# Designing a nanobody against YhcF

The site on YhcF, a GntR-family transcriptional regulator from Faecalicoccus, posed a mixed chemical problem. Aromatic and aliphatic side chains lay beside a charged, glutamate-rich helix and a largely polar N-terminal loop, so a binder had to cover greasy surface while accommodating the polar groups around it.

Target sequence, possibly one domain of the protein: MNNPFSNERPIYLQIVDRIKVKIITKEYRPGDKLPSVREMASLMQVNPNTMQRAFSILESEELVRSHRTSGRYVDLDEEKIAKLRKDLAREQTTAFLGSMEQMGFTMDEILEELEKLREEK

Starting nanobody: QVQLVESGGGLVQAGGSLRLSCAASGFTSGIFAMAWYRQAPGKEREWVAAIMVSSGKTRYADSVKGRFTISRDNAKNTVYLQMNSLKPEDTAVYYCNVVSLSAILGPQQYWGQGTQVTVSA

Here is the predicted structure of the unmutated complex.
Amino acid sequence: MNNPFSNERPIYLQIVDRIKVKIITKEYRPGDKLPSVREMASLMQVNPNTMQRAFSILESEELVRSHRTSGRYVDLDEEKIAKLRKDLAREQTTAFLGSMEQMGFTMDEILEELEKLREEK
Amino acid sequence: QVQLVESGGGLVQAGGSLRLSCAASGFTSGIFAMAWYRQAPGKEREWVAAIMVSSGKTRYADSVKGRFTISRDNAKNTVYLQMNSLKPEDTAVYYCNVVSLSAILGPQQYWGQGTQVTVSA
């Protein structure tokens, strides 16, 4: 059990994002076998049907490939992983900035807060 | 394991006061901002107040300025909303919102279950 799921988005889409992060961070490398649907559902504490839906999306996005006797494998090369990293980072940054602006903060205020957080490290 | 627990809601007469609390626990990465939103029957959820964790900078929706005060207990990761001079139009479910910056997952939003505030005439 790691981070709980947000109630803002369907759980299966959040699972997809978490697996993308594991690929980007090399926890799952090209050619690696992923845990089974049941194993992953247990690890993420979700219904197996929800997990199956997340795997189906990963397959449709060509990030993962099924092999009928062996399970599912990471199906990306380094170029595609670099693009995945860039695309995911842009999506997350855009969502973050949108939420801060919804709270009434200006870009300058957001940048100042990030700078203060960096200095406190 | 991340938990947001709101408390302090209830029934109060117009002109009265309530103090809401939201205790945030289980965060392994830094909390960037904490906020209160509300949703009245038949209306969209709307932002009420926000506080940046490092700077302490606050922002308020125009409808609550001068009446509501957001504050935070740094030691406990608890955010408060002091609501004074309450009006019937403040009647809503109030939600705690946390924005965190995860080194692994990037920016994430978390929502509490909400606490009901009812202001009678």

All structures here were modeled, and every effect on binding is a prediction drawn from them rather than a measurement. Residues are numbered sequentially along each chain, not by an antibody scheme. Each design was built on and compared with the template, the best design up to that point.

## Thr28 to Tyr, Arg59 to Trp

Changing Thr28 to Tyr in CDR1 and Arg59 to Trp in CDR2 gave a large predicted loss, and both were dropped. Thr28 had only grazed the target's Asn3, whereas Arg59 had lain against target Gly104 and Phe105 and formed a salt bridge with Glu109. Tryptophan cannot supply that charge, but the complex could not be modeled reliably, so the cause stayed uncertain.

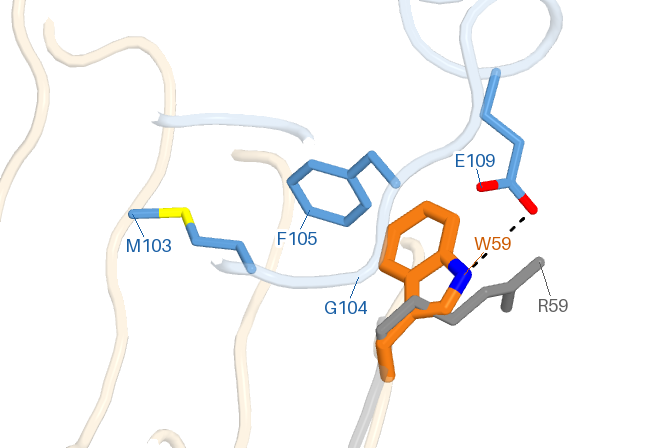
Arg59 to Trp, with the old side chain in gray, the new one in orange, and target Met103, Gly104, Phe105 and Glu109 in blue. Each close-up shows one of several predicted models, with close polar atoms joined by dashes; only those that persist from model to model count as bonds in the text.

## Ser55 to Thr, Gly106 to Ser, Tyr110 to Glu

Ser55 to Thr in CDR2, with Gly106 to Ser and Tyr110 to Glu in CDR3, was predicted to be deleterious and was not kept. Threonine preserved the serine's hydrogen bonds to target Glu113. Neither new CDR3 residue held a steady contact, and the binder's Gln109 lost its backbone hydrogen bond to target Ser6, suggesting that the cost arose in CDR3.

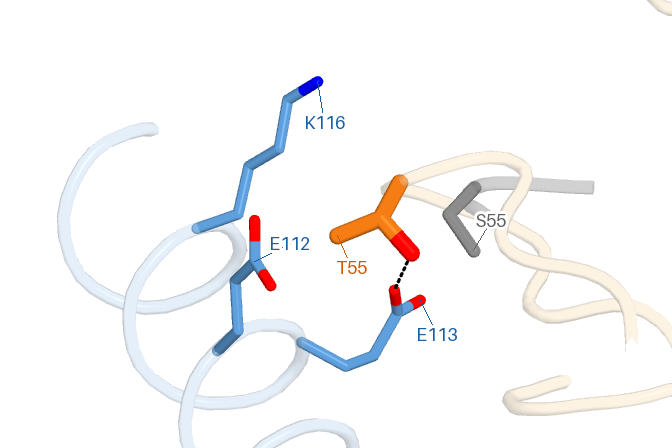
Ser55 to Thr beside target Glu112, Glu113 and Lys116.

## Thr28 to Gly, Ser55 to Asp, Lys57 to Glu

Predicted binding was sharply reduced by Thr28 to Gly, Ser55 to Asp and Lys57 to Glu, so the template stayed. Ser55 had hydrogen-bonded to target Glu113, and Lys57 in CDR2 had paired with target Glu109. Acids facing these glutamates would plausibly be repelled, though no trustworthy binding arrangement emerged to show it.

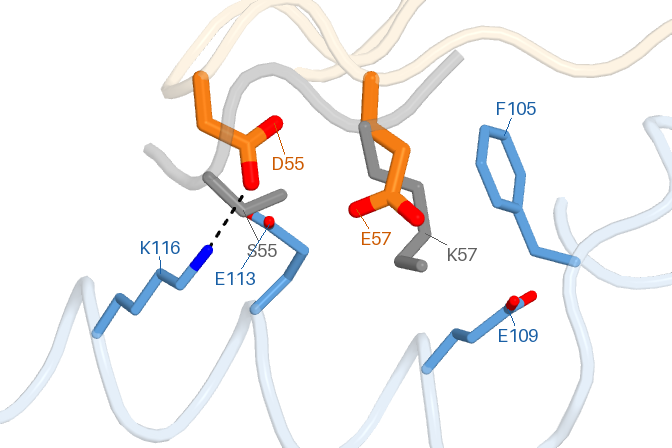
Ser55 to Asp and Lys57 to Glu near target Phe105, Glu109, Glu113 and Lys116.

## Ala50 to Pro, Met52 to Leu

Two CDR2 changes, Ala50 to Pro and Met52 to Leu, were predicted to be neutral and were set aside. Proline kept the alanine's contacts with target Met103 and Phe105. Leucine still met target Phe105 and Glu113, but not Glu109 or Ile110. The binder shifted, giving up some packing on target Met100 and Met103 while Lys57 found a salt bridge to target Glu112, so the effects may have canceled.

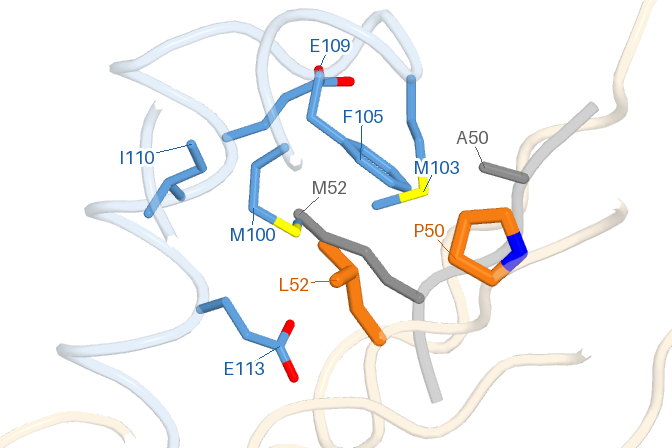
Met52 to Leu and Ala50 to Pro against target Met100, Met103, Phe105 and Ile110.

## Met52 to Tyr

With Met52 to Tyr alone, the nanobody was predicted to bind more weakly, and methionine was retained. Tyrosine lost target Ile110, but so had leucine. More tellingly, the binder's Ala33 came off target Met100 and its Arg59 off target Gly104. The rigid ring may have been too bulky for a place that accepted aliphatic chains.

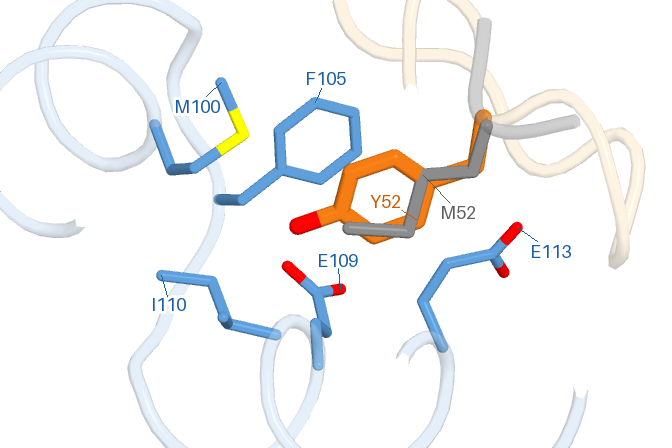
Met52 to Tyr among target Met100, Phe105, Glu109, Ile110 and Glu113.

## Ala33 to Trp, Leu105 to Asn, Gln109 to Ala

Ala33 to Trp in CDR1, combined with Leu105 to Asn and Gln109 to Ala in CDR3, was expected to hurt badly and was discarded. Ala33 had sat against target Met100, Leu105 against target Asn3 and Arg18, and Gln109 beside target Ser6. An indole in place of a methyl group could have crowded the interface, but without a dependable model no single change could be blamed.

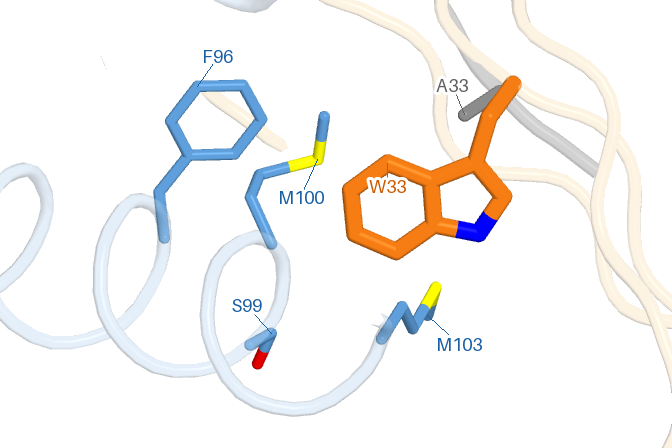
Ala33 to Trp facing target Phe96, Ser99, Met100 and Met103.

## Ile51 to Tyr, Met52 to Leu, Ser54 to Asn

Ile51 to Tyr, Met52 to Leu and Ser54 to Asn, all in CDR2, left predicted binding unchanged and were not adopted. Position 51 hardly met the target with either residue, and Leu52 again fell short of target Ile110. Asparagine gave up the serine's contacts with target Lys116 and Glu120 but added a hydrogen bond to Glu113, apparently an even exchange.

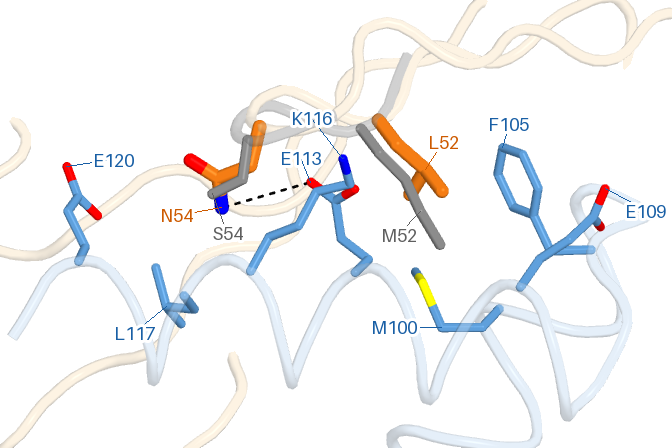
Ser54 to Asn and Met52 to Leu with target Phe105, Glu113, Lys116 and Glu120.

## Ser54 to Leu, Gln109 to Asn

Ser54 to Leu with Gln109 to Asn was predicted to be beneficial, and this design became the template. Leucine sacrificed the hydrogen bond to target Glu120 but kept the backbone bond to Glu113 and packed on Leu117 and Lys116, whose long stem offers nonpolar surface. Asn109 stayed bonded to target Ser6 and added a hydrogen bond to Glu8, while the binder's Tyr110 gained one to the backbone of target Pro4. Either change could have supplied the gain.

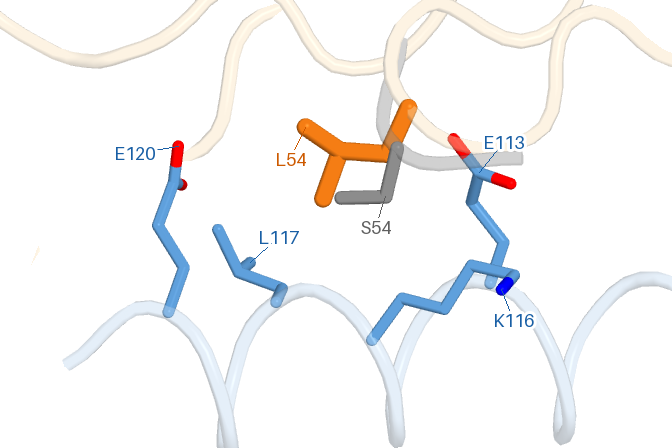
Ser54 to Leu alongside target Glu113, Lys116, Leu117 and Glu120.

## Thr58 to Gln, Leu105 to Trp, Tyr110 to Phe

Neither gain nor loss was predicted for Thr58 to Gln in CDR2 with Leu105 to Trp and Tyr110 to Phe, and the template stood. Position 58 went from marginal contact to none that persisted. Tryptophan reached beyond target Arg18 to Asn3 and Val21. Phenylalanine still rested on target Ser6 but lost the hydrogen bond to Pro4, a loss perhaps offset when the binder's Gln108 bonded to that same backbone.

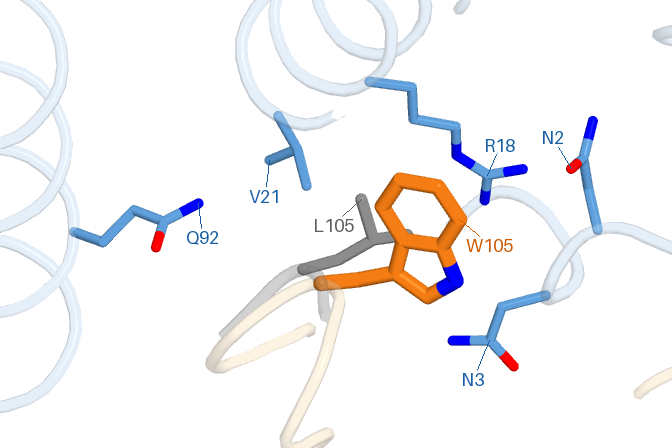
Leu105 to Trp near target Asn3, Arg18, Val21 and Gln92.

## Phe32 to Lys

The single CDR1 change Phe32 to Lys produced a predicted loss and was rejected. The ring had nestled among target Phe96, Met100, Glu113 and Leu114, whereas lysine touched only Leu117. Despite the nearby glutamate, no salt bridge appeared. A charged, flexible chain was probably a poor substitute for a ring in this mostly hydrophobic patch.

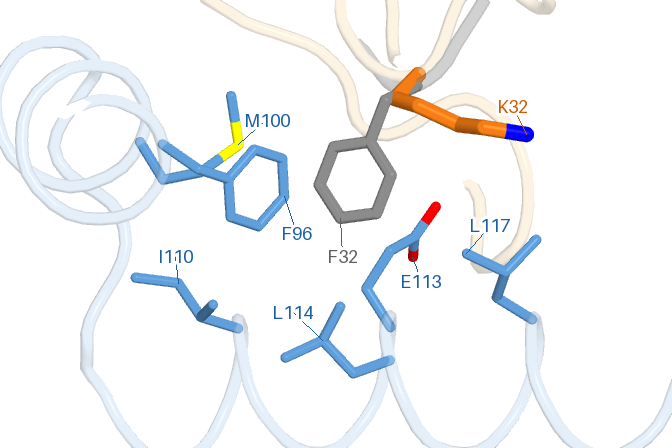
Phe32 to Lys amid target Phe96, Met100, Glu113, Leu114 and Leu117.

## Ser55 to Asp, Gly106 to Tyr

Ser55 to Asp together with Gly106 to Tyr was predicted to weaken binding, and neither was carried forward. Aspartate lost the serine's side-chain hydrogen bond and put negative charge close to target Glu112 and Glu113. Tyrosine made new contacts with target Gln14, Asp17, Arg18 and Gln92, but the neighboring binder residue Leu105 lost its hold on Arg18 and Gln92. Repulsion and displacement may both have contributed.

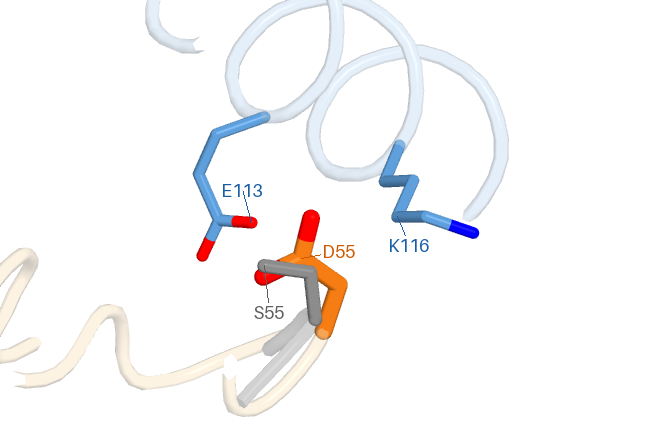
Ser55 to Asp next to target Glu113 and Lys116.

## Phe32 to Gly, Tyr110 to Arg

A design carrying Phe32 to Gly and Tyr110 to Arg was predicted to bind far more weakly and was abandoned. Glycine only brushed target Met100 and Glu113, leaving the ring's place empty. Arginine kept neither of the tyrosine's contacts with target Pro4 and Ser6. Losing aromatic packing in two separate regions likely explained the size of the drop.

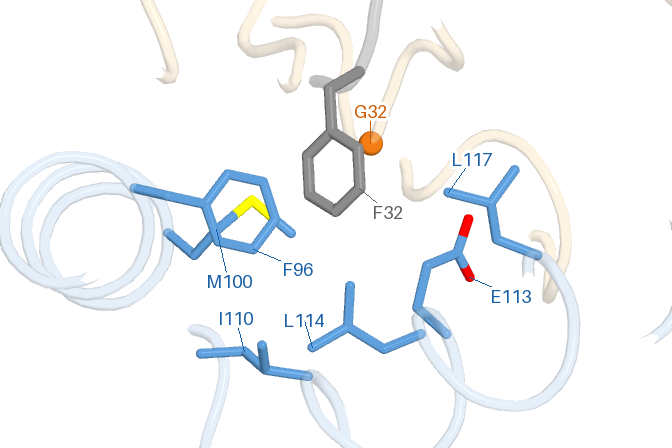
Phe32 to Gly with target Phe96, Met100, Glu113 and Leu114.

## Ile104 to Leu, Leu105 to Glu, Asn109 to His

Predicted binding was improved by Ile104 to Leu, Leu105 to Glu and Asn109 to His, and all three CDR3 changes entered the template. Position 104 moved from the edge of target Val21 onto Met1. Where leucine had packed on target Arg18, glutamate formed a salt bridge, and it hydrogen-bonded to target Asn2 and the Asn3 backbone, though the bond to Gln92 was lost. His109 traded a hydrogen bond with target Glu8 for one with Ser99. Better polar pairing was a plausible reason, but the changes were not tested separately.

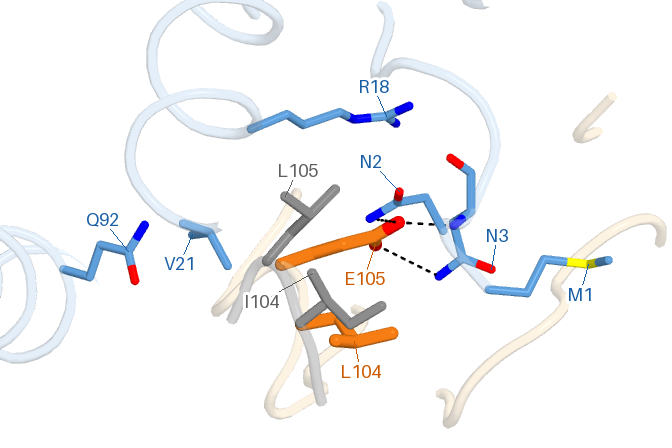
Leu105 to Glu and Ile104 to Leu by target Met1, Asn2, Asn3 and Arg18.

## Tyr110 to Leu

On its own, Tyr110 to Leu was expected to hurt, so tyrosine stayed. Leucine lost contact with target Pro4 and Ser6, and the binder's Thr28 lost its hydrogen bonds to target Asn2 and Asn3. Since phenylalanine had been tolerated in a combined design, the ring seemed more important than the hydroxyl, perhaps because it steadied the target's N-terminal loop.

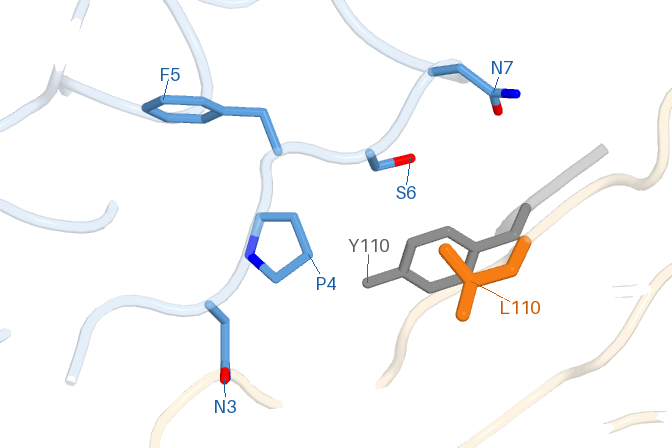
Tyr110 to Leu along target Asn3, Pro4, Phe5 and Ser6.

## Met52 to Leu

Tested alone, Met52 to Leu was predicted to be neutral, and the template kept methionine. Leucine held target Phe105 and Glu113 and let go of Ile110, which suggested that this deeper contact was dispensable.

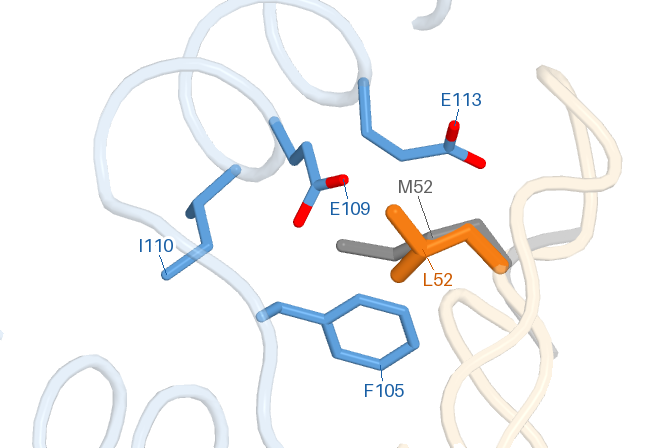
Met52 to Leu facing target Phe105, Glu109, Ile110 and Glu113.

## Pro107 to Trp, His109 to Ile

The CDR3 pair Pro107 to Trp and His109 to Ile reduced predicted binding and was not retained. Tryptophan, for all its size, packed only on target Phe96, as proline had. Isoleucine kept the contacts with target Ser6 and Glu8 but could not hydrogen-bond to Ser99. That lost bond or the removal of proline's constraint on the loop could have been responsible.

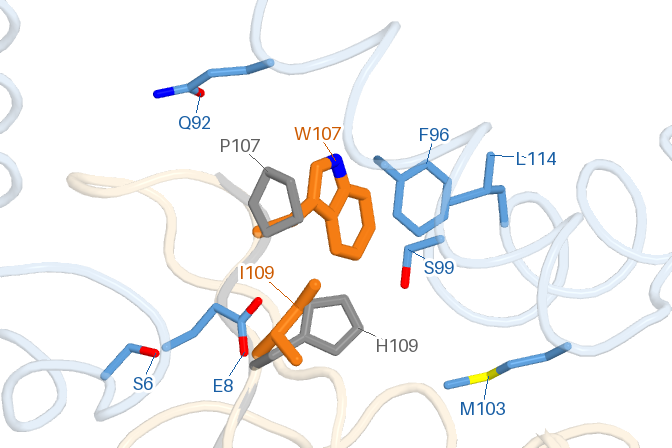
His109 to Ile and Pro107 to Trp near target Ser6, Glu8, Phe96 and Ser99.

## Val99 to Leu

Val99 to Leu in CDR3 gave a predicted gain and was adopted. Valine had touched target Met100, whereas the longer leucine packed on Phe96. Around it, the binder's Met52 picked up target Met100, Phe32 reached target Leu117, and framework Tyr37 hydrogen-bonded to target Gln102. The extra carbon appeared to let the hydrophobic center fit more closely.

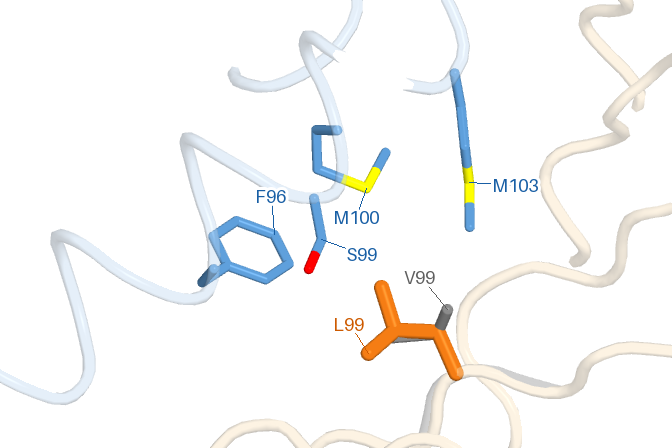
Val99 to Leu against target Phe96, Ser99, Met100 and Met103.

## The resulting nanobody

The best design overall carried Ser54 to Leu, Val99 to Leu, Ile104 to Leu, Leu105 to Glu and Gln109 to His. It was predicted to bind far more tightly than the starting nanobody, and its interface was modeled with confidence.

Final sequence: QVQLVESGGGLVQAGGSLRLSCAASGFTSGIFAMAWYRQAPGKEREWVAAIMVLSGKTRYADSVKGRFTISRDNAKNTVYLQMNSLKPEDTAVYYCNVLSLSALEGPQHYWGQGTQVTVSA

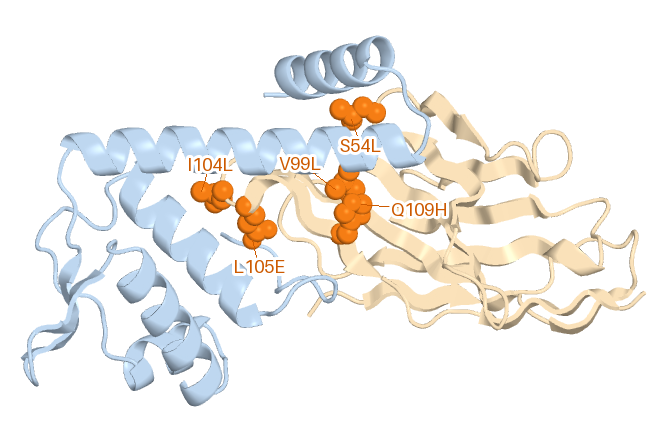
The final complex, with the target in pale blue, the binder in pale orange, and side chains that differ from the start as orange spheres.

## What the target wants

The predictions favored hydrophobic cover for the target's Phe96, Met100, Met103, Phe105 and Leu114. On the binder, that meant a ring at 32, leucine rather than valine at 99, and methionine or leucine at 52, supported by Ala35, Trp47, Ala50, Leu101 and Pro107.

Along the target's acidic helix, they favored keeping the CDR2 backbone and Ser55 bonded to Glu113, with basic Lys57 and Arg59 beside Glu109. At the target's N-terminal loop, they favored an aromatic residue at binder position 110. Leu54 on target Leu117, Glu105 on target Arg18, and a hydrogen-bonding side chain at binder position 109 all came with predicted gains, though only in combination with other changes.

The clearest changes to avoid were lysine at binder position 32, tyrosine at 52 and leucine at 110, each predicted to be deleterious alone. On evidence from combined changes, the predictions also disfavored glycine at 32, acids at 55 or 57, charged residues at 110, and tryptophan at 33, 59 or 107.